# Shaping a nanobody against a plasmid stabilization protein

The target was a plasmid stabilization system protein from Hyphomicrobiales, and the sequence used may represent only one domain of it.

Target sequence: MREIKESESFGAAVTALGGYRAIDKAMEAIVEGLYRNPFGFDSHQNDWCSFRYARTKRIDSIPPLIVIFTIEENGDVVLQHVEEDDNPYIE

Starting nanobody (VHH, 125 residues): DVQLVESGGGSVQAGGSLRLSCAASGKGLSILAMGWFRQAPGKEREGVAAGSIKFPQTYYADSVKGRFTVSLDNAENTVYLQMNSLKPEDTALYYCAAEYFRPSSSGGLTSTFYWGQGTQVTVSS

Residues are numbered sequentially along each chain, not by an antibody scheme. All structures and binding effects described here were computed, and none was measured.

The site lay largely on strands of the target. It included the aromatic residues Trp48, Phe51 and Tyr53, the aliphatic Ile66 and Ile68, and an acidic stretch from Glu83 to Asp86. The nanobody met it with all three CDR loops and one framework residue. At each step, mutations were made in the parent sequence, meaning the best design so far, and the result was compared with that parent.

## CDR2 and CDR3 on the target's strands

The first step changed the binder's Phe101 to Leu and Phe113 to Ser, and the modelled interaction got weaker. Phe101 had only grazed the target, whereas leucine packed against target Phe51. Phe113, however, had rested on target Trp48, and serine held no lasting contact. The binder's Tyr59 also left target Asp47 and Trp48. Lost packing around the tryptophan was a plausible cause, although the mutations were not separated. Neither was kept.

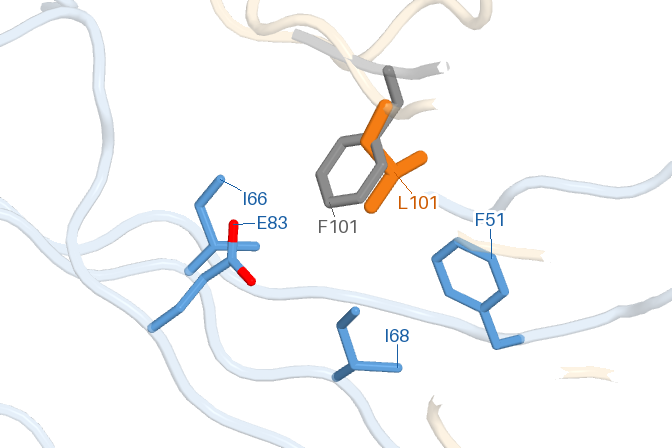
Phe101 to Leu near target Phe51, Ile66, Ile68 and Glu83, with the old side chain gray, the new one orange and target residues blue. The close-ups each come from a single predicted structure, whose polar contacts are dashed; the description keeps to bonds found in a majority of the models.

Changing Phe55 to Val in CDR2 and Gly108 to Arg in CDR3 gave a predicted gain. Valine kept the phenylalanine's contacts with target Phe51 and Gln80 and exchanged Ile68 for Thr70. Its binder neighbors Lys54 and Pro56 now packed on target Ile68 and Gln80, respectively, suggesting that a smaller side chain let the loop settle closer. Arg108 only brushed the target, and the backbone hydrogen bonds from binder positions 104 and 108 to target Arg55 disappeared. Neither mutation could be credited alone, and both entered the parent sequence.

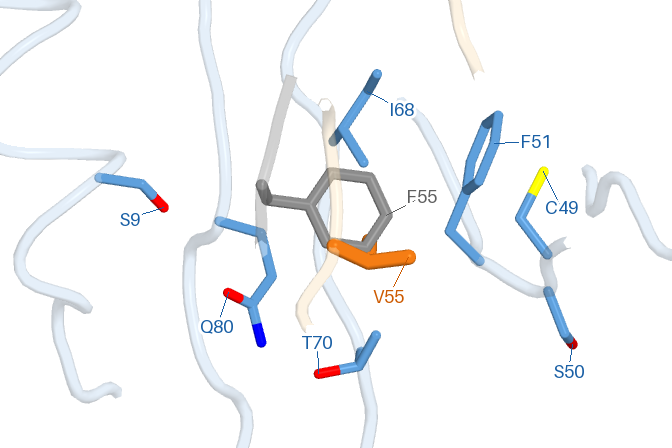
Phe55 to Val, with target Phe51, Ile68, Thr70 and Gln80.

With Arg102 to Tyr in CDR3, predicted binding was essentially unchanged. The arginine had paired with target Asp86 in the starting design but had no steady partner in this parent. Tyrosine reached target Ile90, near the end of the chain, to no evident benefit, and was not adopted.

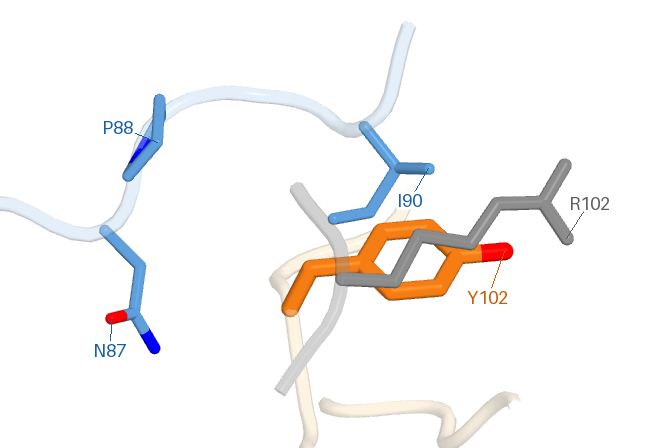
Arg102 to Tyr, with target Asn87, Pro88 and Ile90.

Phe113 to Ile, made alone, was disfavored by the calculation. Isoleucine failed to maintain the contact with target Trp48, and the binder's Tyr59 lost that residue too. Hydrophobicity alone thus seemed insufficient: a branched side chain probably lacked the reach and flat face needed to meet the indole ring. Phe113 stayed.

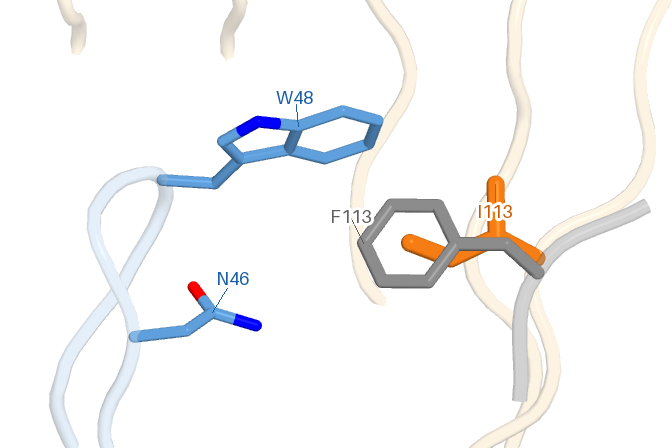
Phe113 to Ile, with target Asn46 and Trp48.

## CDR3 between the acidic stretch and Tyr53

Phe101 to Arg improved predicted binding. In this parent, the phenylalanine had packed on target Phe51. Arginine instead lay against target Ile66 and formed salt bridges with Glu83, Asp85 and Asp86. Its long aliphatic stem and positive tip suited a place where a hydrophobic residue adjoined several carboxylates. This apparently outweighed both the nearby like charge of target Arg55 and the loss of binder Tyr59's contact with Trp48. Arg101 was carried forward.

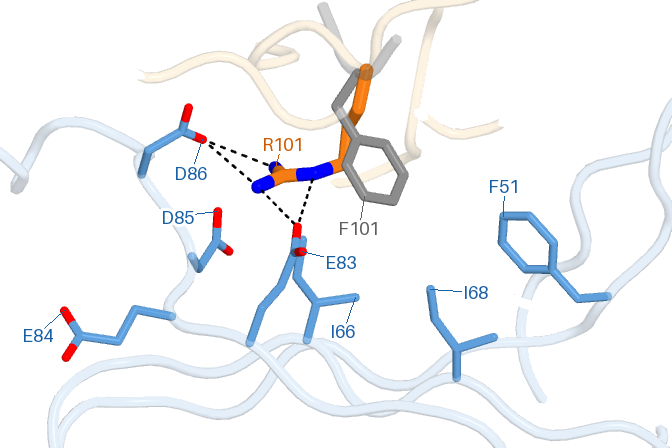
Phe101 to Arg, with target Phe51, Ile66 and the stretch from Glu83 to Asp86.

The next step combined Pro103 to Phe with Leu109 to Ile, and the modelled interaction got stronger. Proline had scarcely met target Asp86, while phenylalanine packed on Ile66 and Asn87. Ile109 preserved the leucine's packing on target Phe51 and Tyr53 and its backbone hydrogen bond to Tyr53, and added His44 and Ile66. The binder's Arg101 gave up its bridge to Asp85 but no longer sat close to target Arg55. Fuller burial of Ile66 may have helped, though each mutation's share was unknown. Both joined the parent sequence.

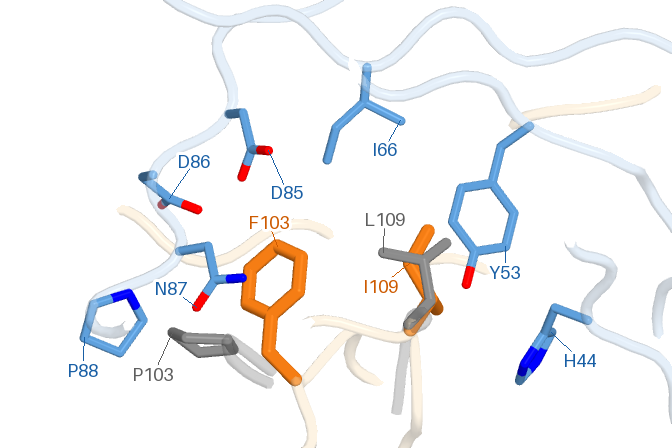
Pro103 to Phe and Leu109 to Ile, with target His44, Tyr53, Ile66 and Asn87.

Thr110 to Ser made no appreciable difference to the prediction. Both side chains only skimmed target His44, so the threonine's methyl group appeared to contribute little. The binder's Phe103 picked up target Pro88, but the parent sequence was retained.

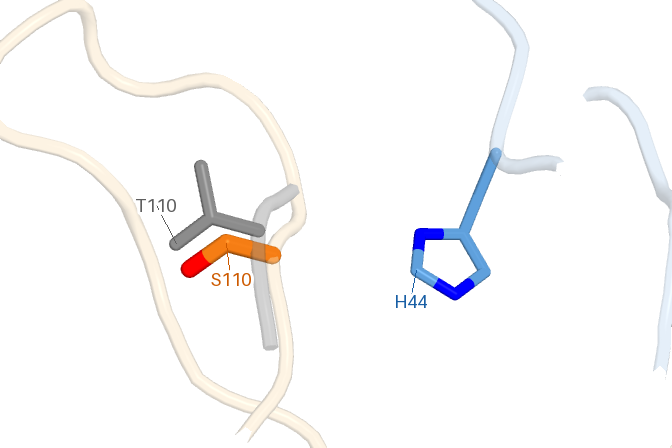
Thr110 to Ser, with target His44.

## Trp48 and the charged contacts

Ala50 to Gly in CDR2 brought a predicted loss. The alanine's methyl group had packed on target Trp48, which glycine hardly touched. Removing it probably left a gap beside the ring, and glycine may also have loosened the backbone. A new contact between binder Phe103 and target Arg55 did not compensate, and Ala50 remained.

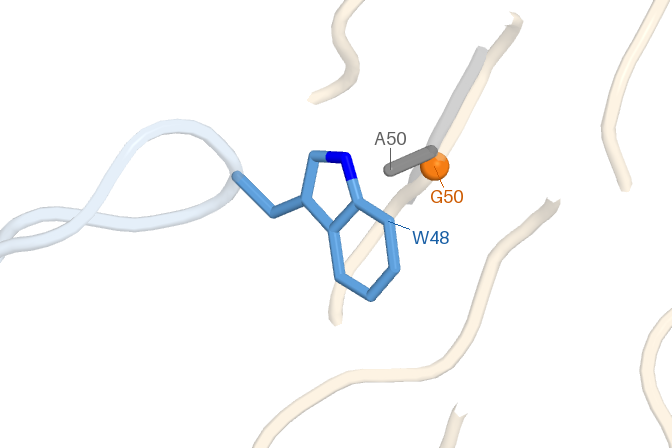
Ala50 to Gly, with target Trp48.

Arg101 to Tyr was inferior by the score. Tyrosine still packed on target Ile66 and hydrogen-bonded to Glu83, but the salt bridges to Glu83 and Asp86 were gone. The binder's Ser30 also lost its hydrogen bond to Glu83, and Val55 left target Thr70. A neutral hydroxyl seemed a poor substitute for a positive charge here, so arginine was kept.

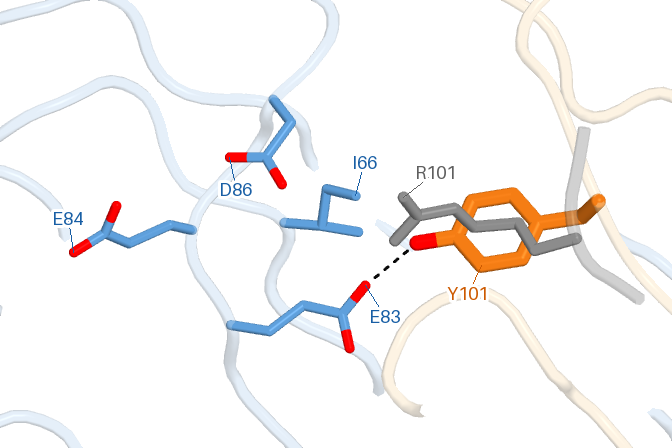
Arg101 to Tyr, with target Ile66, Glu83, Glu84 and Asp86.

Arg108 to Lys left predicted binding about level. In this parent, the arginine packed against target Asp42 and formed a salt bridge with it, whereas lysine made only glancing contact with Asp42 and Tyr53. That particular bridge therefore seemed dispensable, at least while the charge was conserved. The parent kept Arg108.

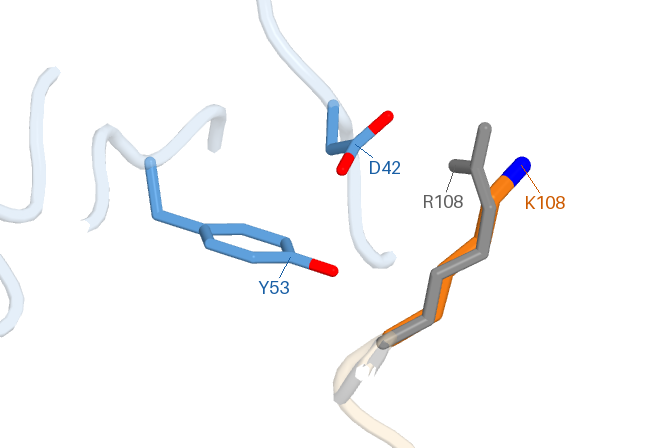
Arg108 to Lys, with target Asp42 and Tyr53.

Arg102 to Tyr, now paired with Phe113 to Tyr, was neutral by the calculation. Neither residue at position 102 held on to the target. Tyr113 maintained the packing on target Trp48 and added a hydrogen bond to Asn46, while the binder's Val55 lost target Thr70. Set beside the serine and isoleucine variants, this suggested that the aromatic ring was what mattered at position 113. The pair was not adopted.

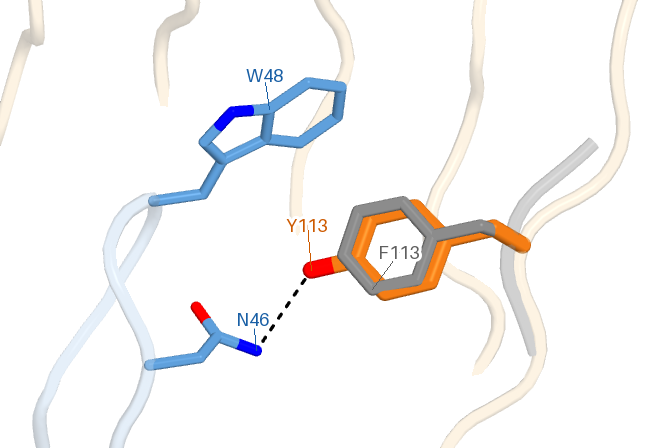
Phe113 to Tyr, with target Asn46 and Trp48.

## Across the three loops

Mutating Ser30 to Tyr in CDR1 and Ser52 to Tyr in CDR2 produced a large predicted loss. Position 30 exchanged its hydrogen bond to target Glu83 for packing and a hydrogen bond at Asp86. Ser52 had lightly touched target Trp48 and Cys49; tyrosine packed on Cys49, and the binder's Val55 lost target Thr70. These contacts did not explain the size of the loss, though the added bulk may have displaced CDR2. Both mutations were discarded.

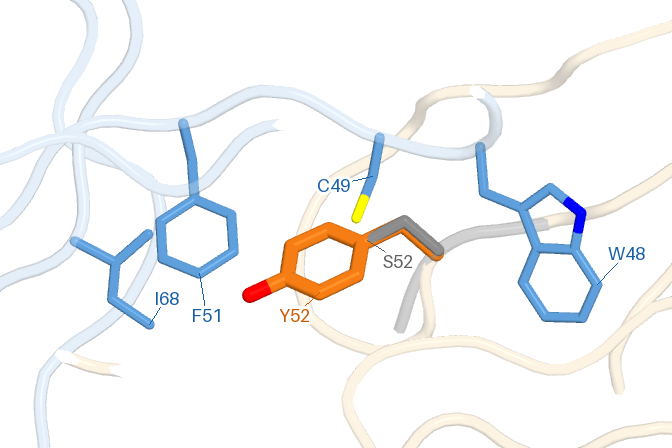
Ser52 to Tyr, with target Trp48, Cys49, Phe51 and Ile68.

Arg101 to Phe and Ile109 to Leu restored two starting residues, and predicted binding was reduced. Phe101 packed on target Ile66 but could form no salt bridges, and Leu109 kept all the isoleucine's contacts except Ile66. Renewed packing of binder Tyr59 on target Asp47 and Trp48 did not offset these changes. The result agreed with the earlier evidence for charge at position 101, without isolating position 109. The parent sequence stood.

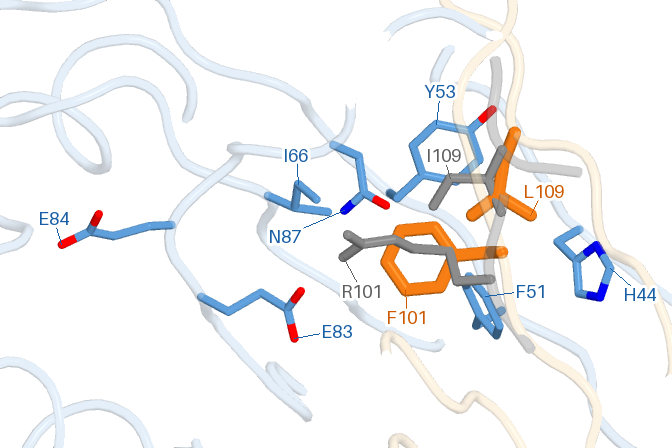
Arg101 to Phe and Ile109 to Leu, with target His44, Phe51, Tyr53, Ile66 and Glu83.

After Ser104 to Phe in CDR3, the modelled interaction was weaker. Serine had just reached target Tyr89, while phenylalanine packed on Glu91, the target's last residue. The contacts offered no clear explanation, although a charged chain end would be a poor place to bury a hydrophobic ring. Serine was retained.

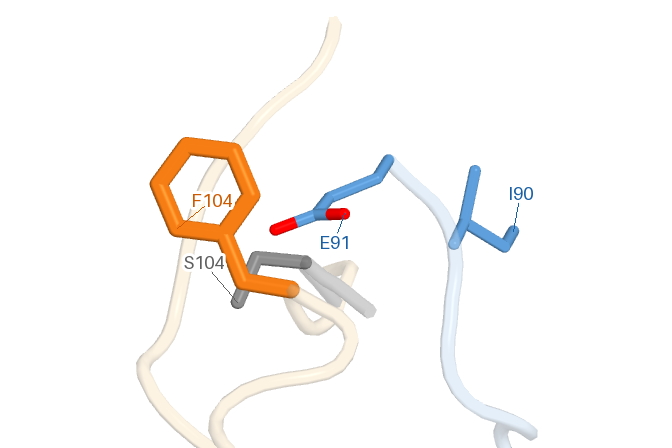
Ser104 to Phe, with target Ile90 and Glu91.

Leu32 to Phe in CDR1, together with Arg108 to Trp, was disfavored by the calculation. Phenylalanine met the same target residues as leucine, His44 and Phe51, but the binder's Ile109 lost His44, perhaps through crowding. Tryptophan gave up the salt bridge to target Asp42 and merely brushed Tyr53 and Arg55. Either mutation could have been responsible, and neither was kept.

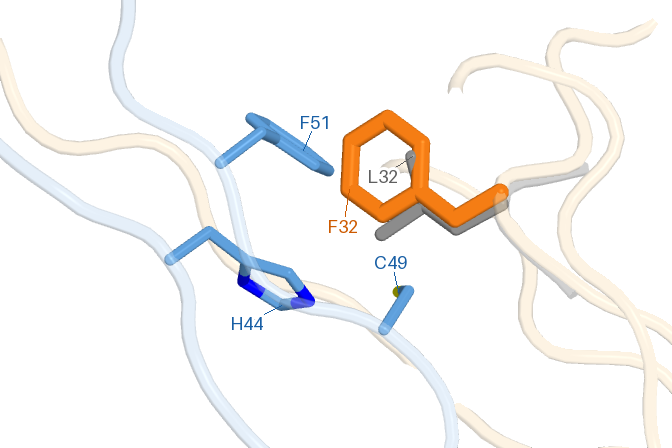
Leu32 to Phe, with target His44, Cys49 and Phe51.

Gly28 to Ser in CDR1, combined with Ser52 to Tyr, reduced predicted binding sharply. Position 28 lost only a faint contact with target Asp86. Tyr52 packed on target Trp48 and Cys49 and hydrogen-bonded to their backbone, yet the binder's Val55 lost target Phe51 and Thr70, and Ser30 lost Glu83. Tyr52 had now appeared in two large losses, which made it the likely cause, although it was never tried alone. Its local contacts may have come at the expense of the surrounding fit. The pair was rejected.

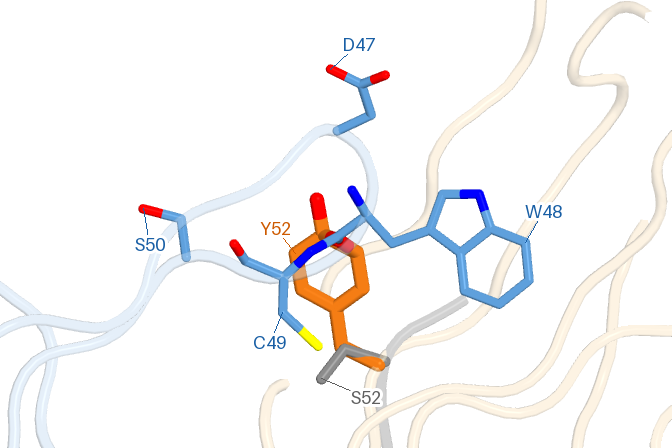
Ser52 to Tyr, with target Asp47, Trp48, Cys49 and Ser50.

The combination of Ser104 to Leu and Arg108 to Tyr proved inferior by the score. Leucine, like serine, scarcely touched target Tyr89. Tyrosine packed on target Asp42 but could not pair with its charge. An exposed hydrophobic group at 104 or the missing charge at 108 could each have accounted for the result, and the parent sequence was unchanged.

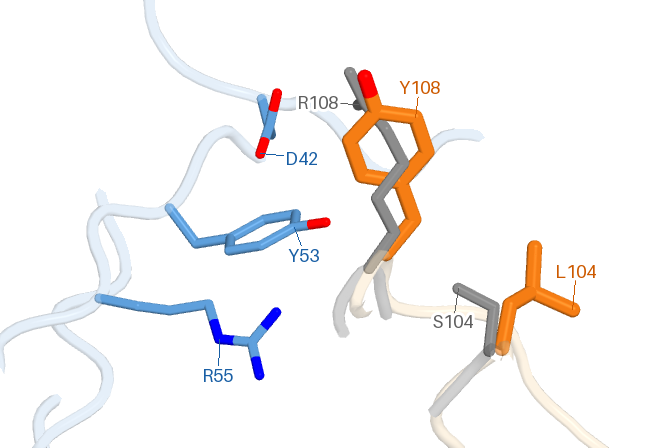
Ser104 to Leu and Arg108 to Tyr, with target Asp42, Tyr53 and Arg55.

Gly35 to Asp in CDR1 and Gly107 to Ala in CDR3 led to a large predicted loss, and the complex could no longer be modelled with confidence. Gly35 had lain at the edge of target Trp48, and Gly107 had made a backbone hydrogen bond to target Arg55. Aspartate might have forced a charge into the hydrophobic surroundings of the tryptophan, or alanine might have hindered a turn in the loop. Without a reliable structure these remained conjectures. Both glycines stayed.

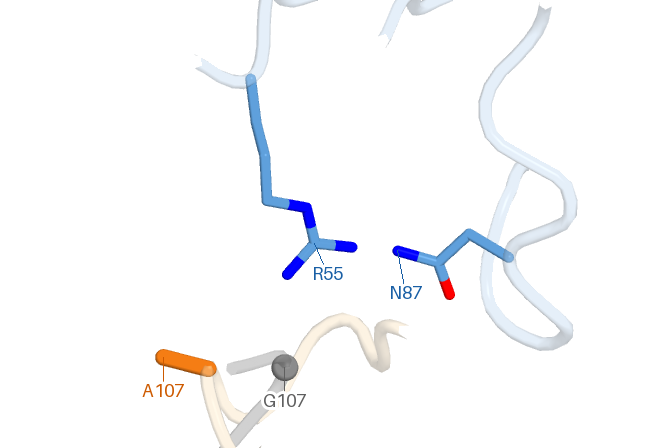
Gly107 to Ala, with target Arg55 and Asn87.

## The resulting interface

The best design carried five mutations: Phe55 to Val, Phe101 to Arg, Pro103 to Phe, Gly108 to Arg and Leu109 to Ile. It was far superior to the starting design by the score, and its interface was predicted with confidence.

Final sequence: DVQLVESGGGSVQAGGSLRLSCAASGKGLSILAMGWFRQAPGKEREGVAAGSIKVPQTYYADSVKGRFTVSLDNAENTVYLQMNSLKPEDTALYYCAAEYRRFSSSGRITSTFYWGQGTQVTVSS

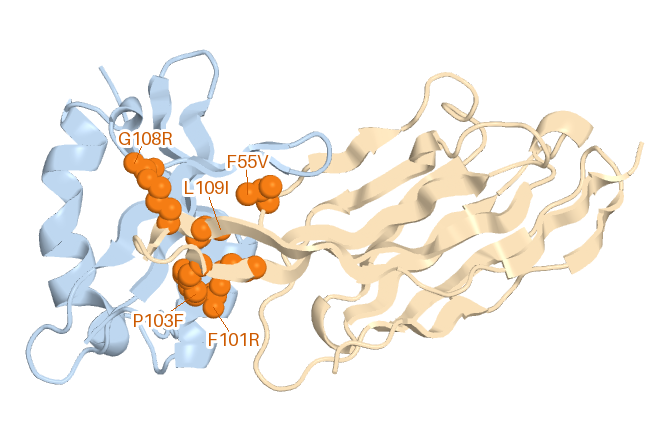
The whole final complex, with the target pale blue, the binder pale orange and side chains that differ from the start as orange spheres.

The predictions favored close packing around target Trp48, supplied by the binder's Ala33, Phe37, Ala50, Ala97 and an aromatic residue at 113. They most clearly favored arginine at binder position 101, lying across target Ile66 and pairing with Glu83 and Asp86. Hydrophobic Phe103 and Ile109, introduced together, also covered Ile66, while Leu32, Val55 and Ile109 shared target Phe51. Hydrogen bonds ran from binder Glu99 to target His44 and Asn46, and from the backbone at 107 and 109 to target Arg55 and Tyr53. Arginine and lysine served about equally at binder position 108, and positions 102 and 110 tolerated the substitutions tried.

The calculations disfavored removing packing from target Trp48, neutralizing binder position 101 and placing a large hydrophobic residue at 104. On the less certain evidence of paired mutations, they also argued against tyrosine at 52, aromatic residues at 108, and replacing the glycines at 35 and 107 together.